The target was a DUF6894 domain-containing protein from Phreatobacter, and the binder was a nanobody of 126 residues. Both are numbered sequentially along the chains shown.

Target sequence: MASYLFDLDEDGSSLPAEQSLDFPTSQAACSEAVRALSEMMAETLLSNGHSRYLCITVRNGVGAAIFRASLKYDAQTLCSGTRPEPE

Starting nanobody: QVQLQESGGGLVQAGGSLRLSCAASGGTISDYSVAWFRQAPGKAREFAAGITRDDRTIDYEDSVKGRFTISRDNAKNTMYLQMNSLKPEDTAVYYCAAMRAGSIVMLKTENRYSYWGKGTQVTVSS

Predicted structure:
Amino acid sequence: MASYLFDLDEDGSSLPAEQSLDFPTSQAACSEAVRALSEMMAETLLSNGHSRYLCITVRNGVGAAIFRASLKYDAQTLCSGTRPEPE
Amino acid sequence: QVQLQESGGGLVQAGGSLRLSCAASGGTISDYSVAWFRQAPGKAREFAAGITRDDRTIDYEDSVKGRFTISRDNAKNTMYLQMNSLKPEDTAVYYCAAMRAGSIVMLKTENRYSYWGKGTQVTVSS
Repeated sequence: MASYLFDLDEDGSSLPAEQSLDFPTSQAACSEAVRALSEMMAETLLSNGHSRYLCITVRNGVGAAIFRASLKYDAQTLCSGTRPEPE
Repeated sequence: QVQLQESGGGLVQAGGSLRLSCAASGGTISDYSVAWFRQAPGKAREFAAGITRDDRTIDYEDSVKGRFTISRDNAKNTMYLQMNSLKPEDTAVYYCAAMRAGSIVMLKTENRYSYWGKGTQVTVSS
């Protein structure tokens, strides 16, 4: 078992790890980061309008970053109800 | 949607023990990651102990490790917190909470929890 830190970034808002989590290997910690990232994105997609950026950085017990994963969602309305002048 | 109700709080002398219960209704407690948070007077609410939805990952705040034990009884639809070797700094309102997320990365993150009990007071006298 070793300790790992998980730093979150949601749309540019940094959420540094509050406490460490123990995993038997770094691969297990990194896999958990990916699972968490997918759960966070799924939770927010239908409640968010146009874009989401989520990033998780995994740091080991001495604080060194060993893994980073991110998801980016961008949506754009192409039939513009937001443009005031018709073409 | 699940509703949560704590019980078992009270006044106890330092070194004593209490067992808190969190009864769930309107939902099945094993479908959620569940946790105990506590709020000491004048302080922010903080994570104490939690157990993930897929069940077999349990985590504790460092200050309670070895003294507190979280458990879940699916037959009674209830989560428990056994608190041993209590100290005055354990004095707080204890809240049970639930979230649908299963990842341990989110287990300690208060704002991921959608369902909360009203809290039960634990007071540890010296």

The site on this target poses a mixed chemical problem. One helix presents acidic residues, Glu32, Glu39 and Glu43, interspersed with the small Ala36 and the apolar Met40. Beside it, strands offer the apolar Phe6, Leu8, Leu21 and Phe23 together with another acid, Glu10, and a loop contributes Ala17, Glu18 and Gln19. A binder must therefore answer negative charge and cover greasy surface within a few ångströms of each other. Structures and binding outcomes alike were computed from modelled interfaces, and nothing here has been tested at the bench.

The starting nanobody was the first reference. Each design below applied a pair of swaps to the reference of the moment.

### Design 1: R53H/M106N

The first swap replaced Arg53 in CDR2, which formed a salt bridge with target Glu39. The second replaced Met106 in CDR3, which lay against target Met40. Applied to the reference, R53H/M106N was predicted to disfavor binding, and the starting design was retained. The variant's placement was too uncertain for new contacts to be read. Histidine, largely neutral at physiological pH, was probably a weaker partner for a glutamate than arginine.

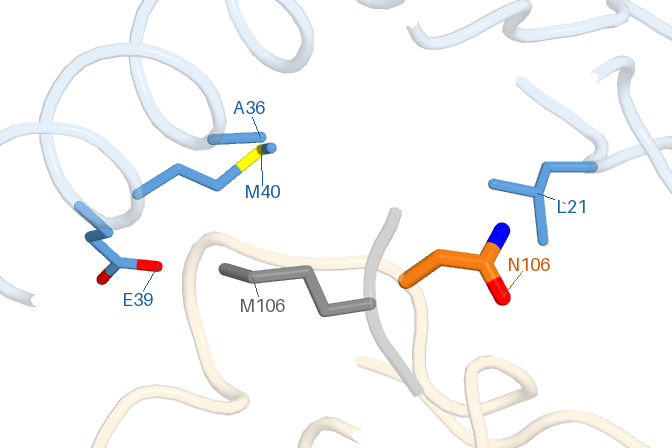
M106N modelled on the earlier design's pose, with target Leu21, Ala36, Glu39 and Met40 (old side chain gray, new orange, target blue). Each close-up shows one of several predicted models, with close polar atoms joined by dashes; the text counts only contacts that most of the models share.

### Design 2: G102S/I104L

Both swaps fell in CDR3. Gly102 made only marginal contact with target Arg35 and Glu39, whereas Ile104 packed against Phe23 and Glu32 and gave a backbone hydrogen bond to Glu32. With G102S/I104L, the binder may well bind the target less avidly, according to the prediction, and the reference stood. No reliable pose was obtained, and the earlier contacts do not explain why such modest changes should matter.

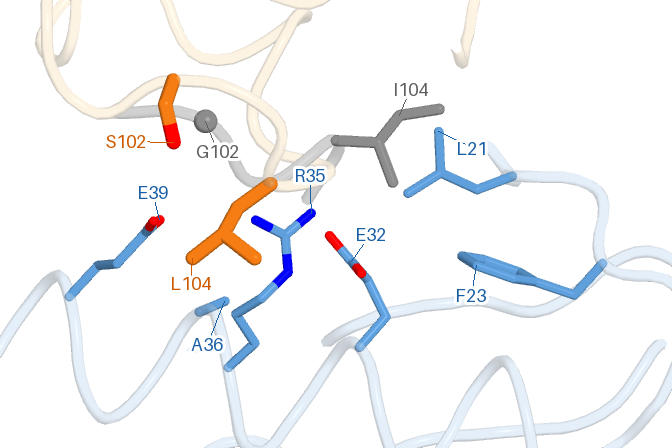
G102S and I104L modelled on the earlier design's pose, with target Leu21, Phe23, Glu32, Arg35, Ala36 and Glu39.

### Design 3: G102A/S103E

Gly102 was swapped again, this time alongside Ser103. The serine hydrogen-bonded to target Glu32, packed on Ala36, and made a backbone hydrogen bond to Glu39. The G102A/S103E variant was predicted to engage the target less strongly than the reference did, so the reference was unchanged. The new contacts could not be assigned with confidence. A likely reason is that glutamate at 103 brought negative charge towards a helix already rich in it.

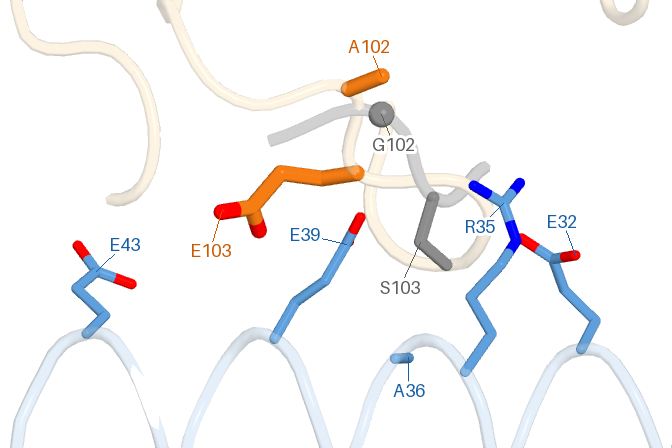
G102A and S103E modelled on the earlier design's pose, with target Glu32, Arg35, Ala36, Glu39 and Glu43.

### Design 4: I104L/M106N

Two swaps already seen in separate designs were here combined: Ile104, packed on target Phe23 and Glu32, became leucine, and Met106, packed on Met40, became asparagine. For I104L/M106N the predicted affinity was marked down, and by a wide margin. The reference was kept. The pose was again unreliable, but a polar amide in place of an apolar side chain probably suited Met40 poorly.

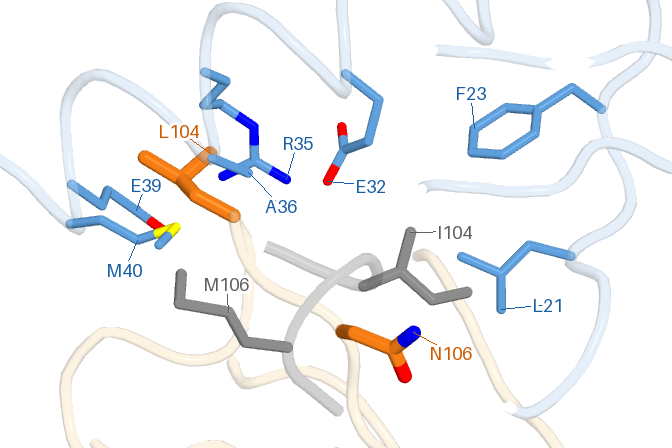
I104L and M106N modelled on the earlier design's pose, with target Leu21, Phe23, Glu32, Arg35, Ala36, Glu39 and Met40.

### Design 5: M106N/N111S

Met106, resting on target Met40, was once more exchanged for asparagine, now with a swap at Asn111, a CDR3 residue without a steady target contact. Scoring M106N/N111S suggested poorer predicted binding to the target, and the reference remained in place. No trustworthy contacts emerged. Since Asn111 had little to lose, the missing apolar contact at 106 is the likelier cause, though the pair does not prove it.

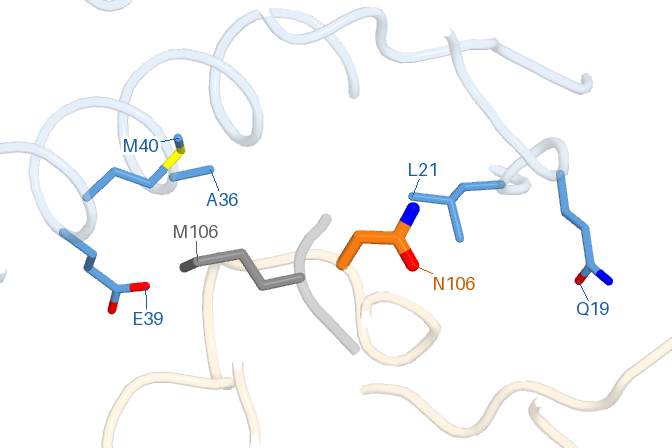
M106N modelled on the earlier design's pose, with target Gln19, Leu21, Ala36, Glu39 and Met40.

### Design 6: D54W/S103W

Tryptophan was introduced at two positions. Asp54 in CDR2 had no steady contact with the target; Ser103 held its hydrogen bonds to Glu32 and Glu39 and its packing on Ala36. Applied to the reference, D54W/S103W was predicted to disfavor binding, and it was not carried forward. The interface could not be modelled confidently. Tryptophan's bulk was perhaps too great for the place of a small serine beside Ala36.

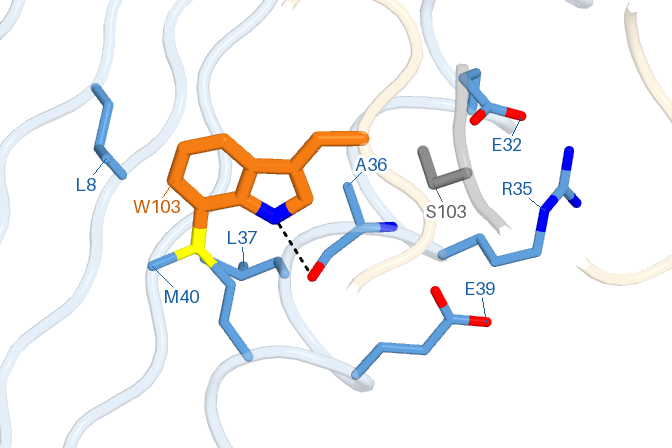
S103W, with target Leu8, Glu32, Arg35, Ala36, Leu37, Glu39 and Met40.

### Design 7: V105D/K108H

Val105 in CDR3 packed on target Phe6, Glu32 and Ala36, and Lys108 packed on Gln19 and Leu21. With V105D/K108H, the binder may well bind the target less avidly, on the computed evidence, and the reference was left as it was. The new side chains had no dependable placement. Aspartate at 105 would have set a negative charge against both an aromatic ring and a glutamate, a plausible source of the loss.

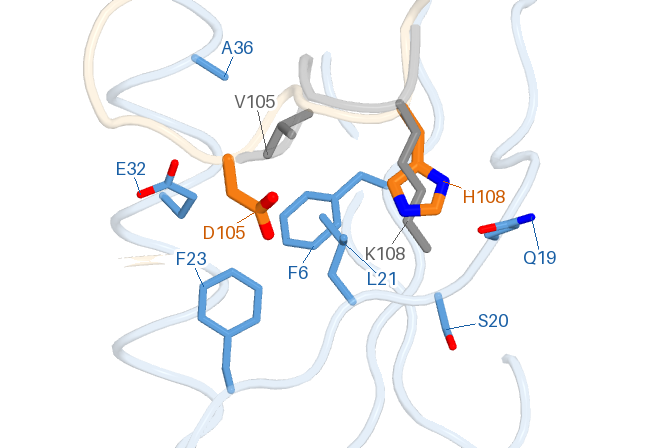
V105D and K108H modelled on the earlier design's pose, with target Phe6, Gln19, Ser20, Leu21, Phe23, Glu32 and Ala36.

### Design 8: T57Y/A101L

Thr57 in CDR2 had no steady target contact, and Ala101 in CDR3 only grazed Glu39. The T57Y/A101L variant was predicted to engage the target more strongly than the reference did, and it became the new reference. Leu101 now packed on Glu39, Met40 and Glu43, while Tyr57 made slight contact with Phe23 and Glu32. Val105 lost its packing on Glu32. The larger apolar side chain at 101 probably helped by covering more of the helix, although the two swaps were not separated.

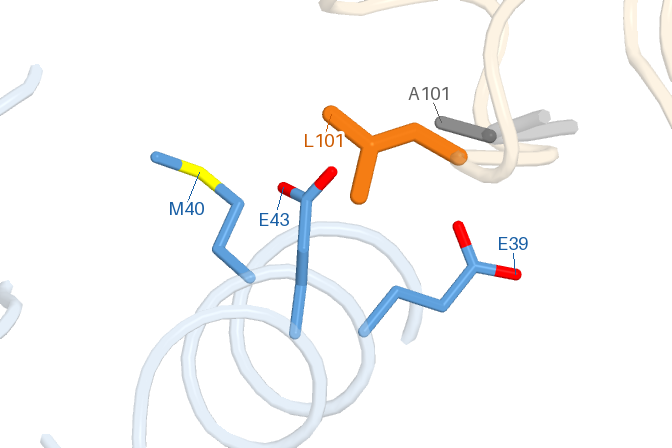
A101L, with target Glu39, Met40 and Glu43.

### Design 9: M106L/K108R

Met106 packed on target Met40, and Lys108 hydrogen-bonded to Gln19. For M106L/K108R the predicted affinity was marked up, and the variant was adopted as the reference. Leu106 packed on Ala36 as well as Met40, and Arg108 packed on Gln19. Elsewhere, Arg112 gained packing on Met40 as Leu101 gave it up. The broader apolar contact at 106 may account for part of the gain.

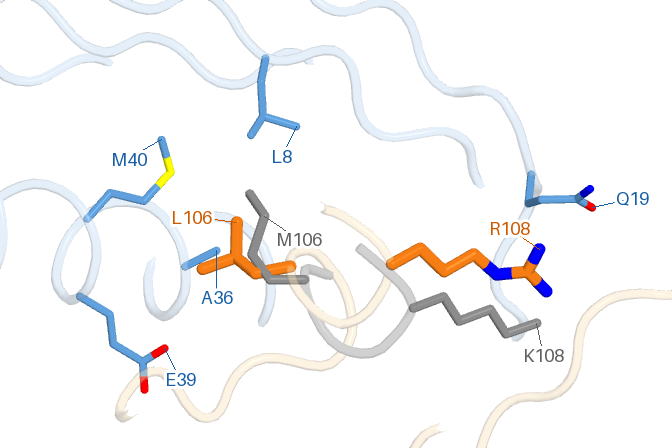
M106L and K108R, with target Leu8, Gln19, Ala36, Glu39 and Met40.

### Design 10: Y57N/L101R

Both swaps revisited recently altered positions: Tyr57, in slight contact with target Phe23 and Glu32, and Leu101, packed on Glu39 and Glu43. Scoring Y57N/L101R suggested poorer predicted binding to the target, and the reference was retained. This was despite a new hydrogen bond from Asn57 to Glu32 and a salt bridge from Arg101 to Glu39, with Arg101 also packing on Ala42 and Glu43. Ser103 lost its backbone hydrogen bond to Glu39, which may have offset these gains.

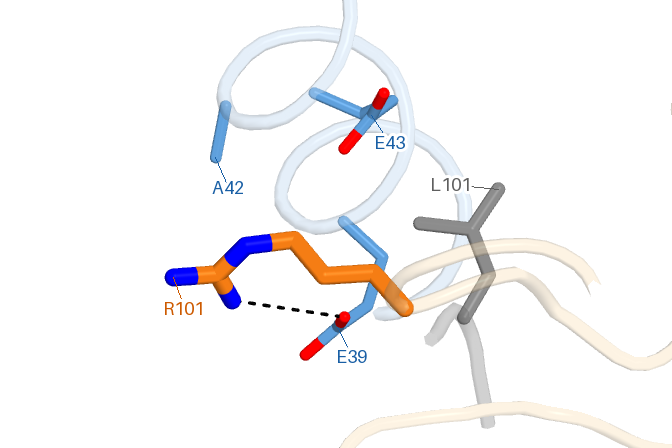
L101R, with target Glu39, Ala42 and Glu43.

### Design 11: R56K/Y57M

Arg56 in CDR2 sat near target Arg35, a residue of like charge, and Tyr57 still made only slight contact with Phe23 and Glu32. Applied to the reference, R56K/Y57M was predicted to favor binding, and it was carried forward. Neither new side chain held a steady target contact, but Arg108 gained a hydrogen bond to Gln19. Less crowding of like charges near Arg35 is one possible reason; the contacts explain little more.

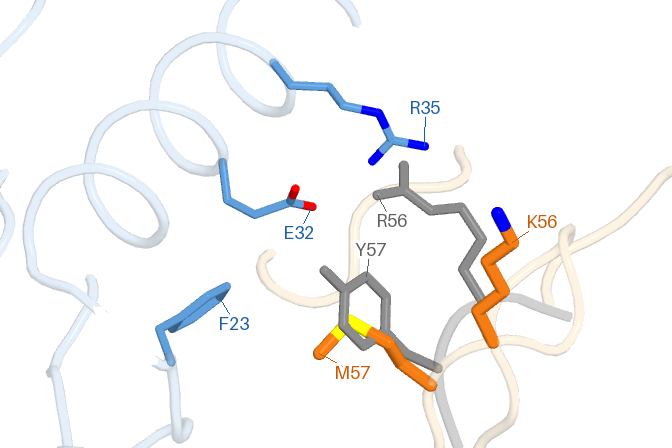
R56K and Y57M, with target Phe23, Glu32 and Arg35.

### Design 12: D59I/I104L

Asp59 in CDR2 lightly touched target Gln19 and Leu21. Ile104 packed on Leu21 and Glu32 and made its backbone hydrogen bond to Glu32. With D59I/I104L, the binder may well bind the target far less avidly, as modelled, and the reference did not change. Ile59 packed on Leu21, while Leu104 kept the backbone hydrogen bond but moved its packing to Phe23. These contacts do not explain so large a loss.

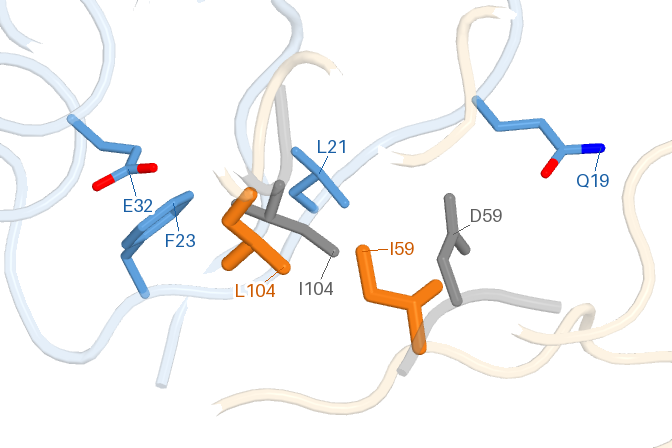
D59I and I104L, with target Gln19, Leu21, Phe23 and Glu32.

### Design 13: R108Y/R112K

Arg108 hydrogen-bonded to and packed on target Gln19. Arg112, also in CDR3, formed salt bridges with Glu10 and Glu43 and packed on Met40. The R108Y/R112K variant was predicted to engage the target more strongly than the reference did, and it replaced the reference. Tyr108 packed on Glu18, Gln19 and Leu21; Lys112 kept only the salt bridge with Glu10; and Asp59 gained a hydrogen bond to Gln19. The aromatic ring's wider contact probably outweighed what was given up at 112.

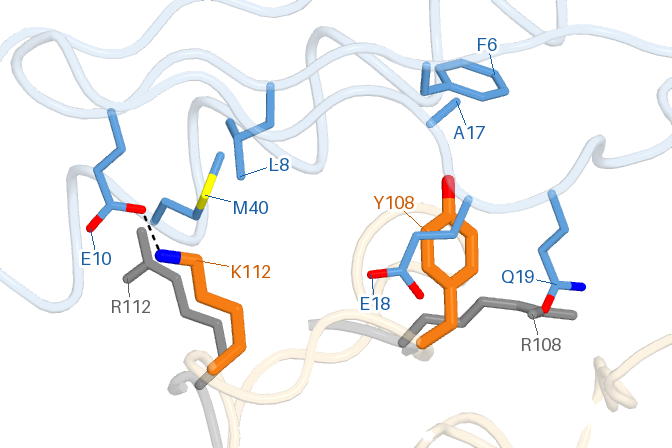
R108Y and R112K, with target Phe6, Leu8, Glu10, Ala17, Glu18, Gln19 and Met40.

### Design 14: R53K/Y108K

Arg53 still held its salt bridge with target Glu39, and Tyr108 packed on Glu18, Gln19 and Leu21. For R53K/Y108K the predicted affinity was marked down, and the reference was kept. Lys53 had no steady contact. Lys108 hydrogen-bonded to and packed on Gln19 alone, and Asp59 lost its hydrogen bond to that residue. Loss of the salt bridge and loss of the aromatic packing are both likely contributors, and they cannot be told apart here.

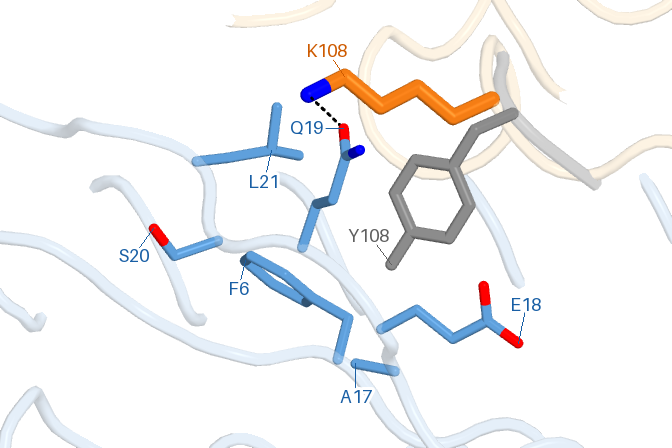
Y108K, with target Phe6, Ala17, Glu18, Gln19, Ser20 and Leu21.

### Design 15: R53K/N111I

The lysine swap at Arg53, partner of target Glu39, was repeated, now with a change at Asn111, which only brushed Leu15. Scoring R53K/N111I suggested poorer predicted binding to the target, and the reference was maintained. Lys53 again made no steady contact, and Ile111 touched Leu15 as lightly as asparagine had. The missing salt bridge at 53 is therefore the more probable cause.

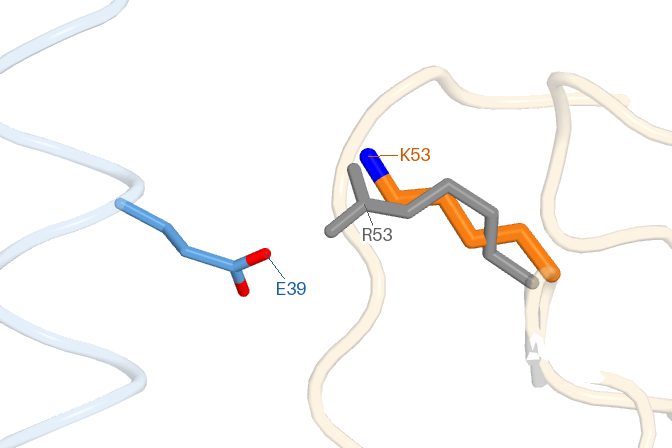
R53K, with target Glu39.

### Design 16: S103L/V105I

Ser103 hydrogen-bonded to target Glu32, packed on Ala36 and made a backbone hydrogen bond to Glu39; Val105 packed on Phe6, Glu32 and Ala36. Applied to the reference, S103L/V105I was predicted to disfavor binding strongly, and it was set aside. Leu103 packed on Ala36, Glu39 and Met40 but lost both hydrogen bonds. Ile105 packed on Phe6, Leu21 and Ala36. Gly102 gained a backbone hydrogen bond to Arg35, while Asp59 lost its bond to Gln19, Leu106 its packing on Ala36, and Tyr108 its packing on Glu18. Added apolar bulk probably did not repay the lost polar contacts.

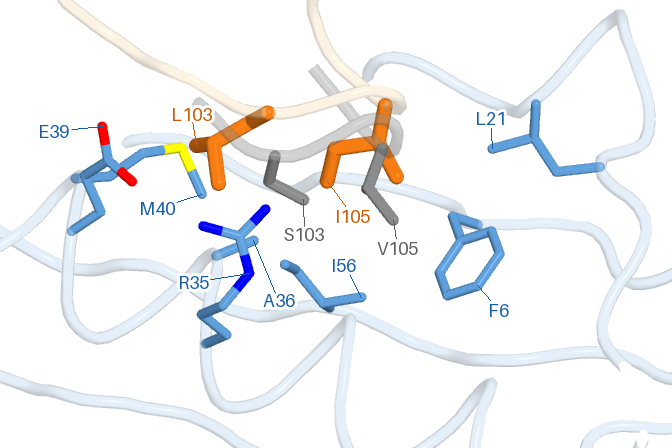
S103L and V105I, with target Phe6, Leu21, Arg35, Ala36, Glu39, Met40 and Ile56.

### Design 17: D59N/L106R

Asp59 hydrogen-bonded to target Gln19, and Leu106 packed on Ala36 and Met40. With D59N/L106R, the binder may well bind the target much less avidly, by the model's estimate, and the reference was unaltered. The new contacts could not be resolved. A charged arginine was probably a poor replacement for leucine against Ala36 and Met40, whatever D59N contributed.

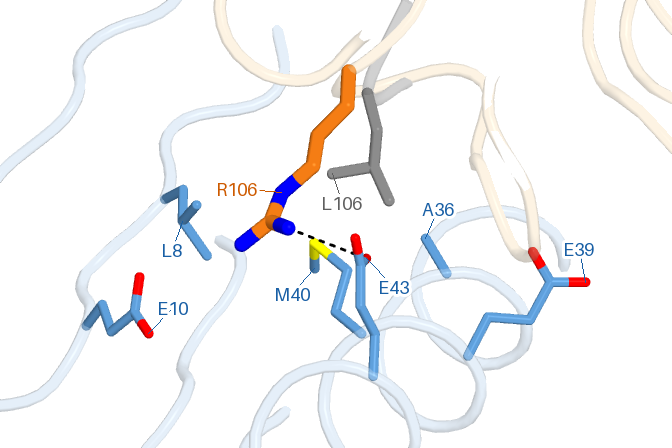
L106R, with target Leu8, Glu10, Ala36, Glu39, Met40 and Glu43.

### Design 18: L101A/K112R

Leu101 packed on target Glu39, Met40 and Glu43, and Lys112 formed a salt bridge with Glu10. The L101A/K112R variant was predicted to engage the target less strongly than the reference did, and the reference held. Ala101 packed on Glu39 alone. Arg112 bridged Glu10 and Glu43 and packed on Met40, and Tyr108 gained a hydrogen bond to Gln19 but lost its packing on Glu18; Asp59 lost its own bond to Gln19. The smaller side chain at 101 probably gave up useful apolar cover.

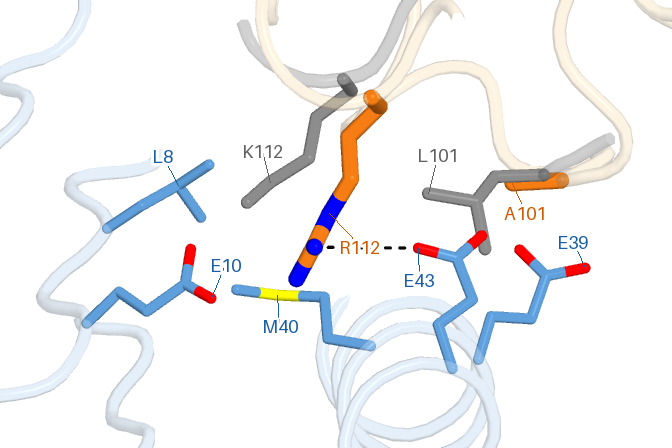
L101A and K112R, with target Leu8, Glu10, Glu39, Met40 and Glu43.

### Design 19: V105T/N111K

Val105 packed on target Phe6, Glu32 and Ala36, and Asn111 only brushed Leu15. For V105T/N111K the predicted affinity was marked down, and the reference was kept. Thr105 packed on Phe6, Leu21 and Glu32 but no longer on Ala36, while Lys111 packed on Leu15 and formed a salt bridge with Glu10. The more polar threonine may have suited this largely apolar spot less well, at a cost the new salt bridge did not cover.

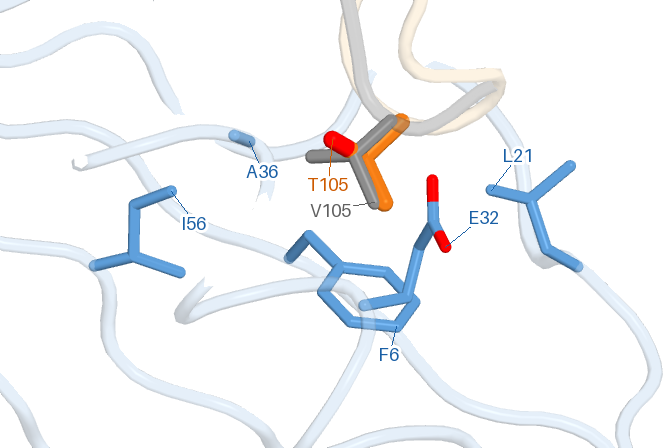
V105T, with target Phe6, Leu21, Glu32, Ala36 and Ile56.

### What the site asks of a binder

The best design overall was the variant from Design 13, which differed from the starting nanobody by R56K, T57M, A101L, M106L, K108Y and R112K. It was predicted to bind far better than the start, through a confidently modelled interface.

Final nanobody: QVQLQESGGGLVQAGGSLRLSCAASGGTISDYSVAWFRQAPGKAREFAAGITRDDKMIDYEDSVKGRFTISRDNAKNTMYLQMNSLKPEDTAVYYCAAMRLGSIVLLYTENKYSYWGKGTQVTVSS

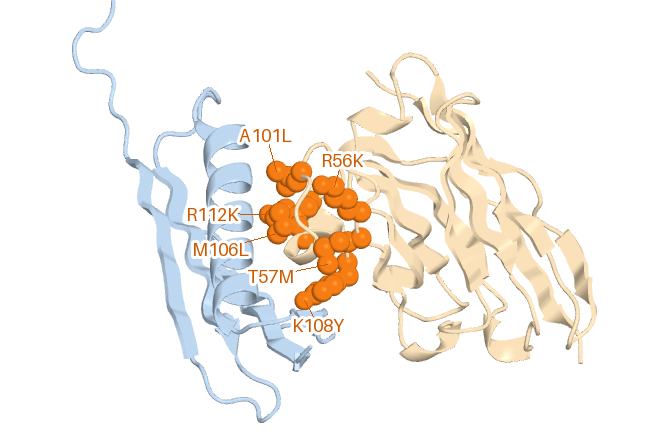
The whole final complex, with the target pale blue, the binder pale orange and the side chains that differ from the start as orange spheres.

Every design changed two positions at once, so these lessons are tendencies within pairs. The predictions favor a binder whose CDR3 carries most of the interface. Leucine at 101 and 106 appears to suit the apolar stretch around Ala36 and Met40; alanine or arginine at 101, and asparagine or arginine at 106, appeared only in weaker designs. Between them, serine at 103 is best left small and hydrogen-bonding, since glutamate, tryptophan and leucine all accompanied losses. Valine at 105 is likewise favored over aspartate, isoleucine and threonine, and isoleucine at 104 over leucine, though the contacts do not say why.

Towards the strands and loop, tyrosine at 108 is favored for its packing around Gln19, and a basic residue at 112 for its salt bridge with Glu10. Lysine and arginine at 112 were never compared alone. In CDR2, arginine at 53 appears to matter for Glu39, as neither histidine nor lysine accompanied a gain. Aspartate at 59 is worth keeping, with less certainty, while 56 and 57 touch the target little and their preferences remain unclear.

What the predictions advise against is added negative charge facing the acidic helix, polar or charged side chains over Ala36 and Met40, and new salt bridges or bulk bought by giving up established contacts.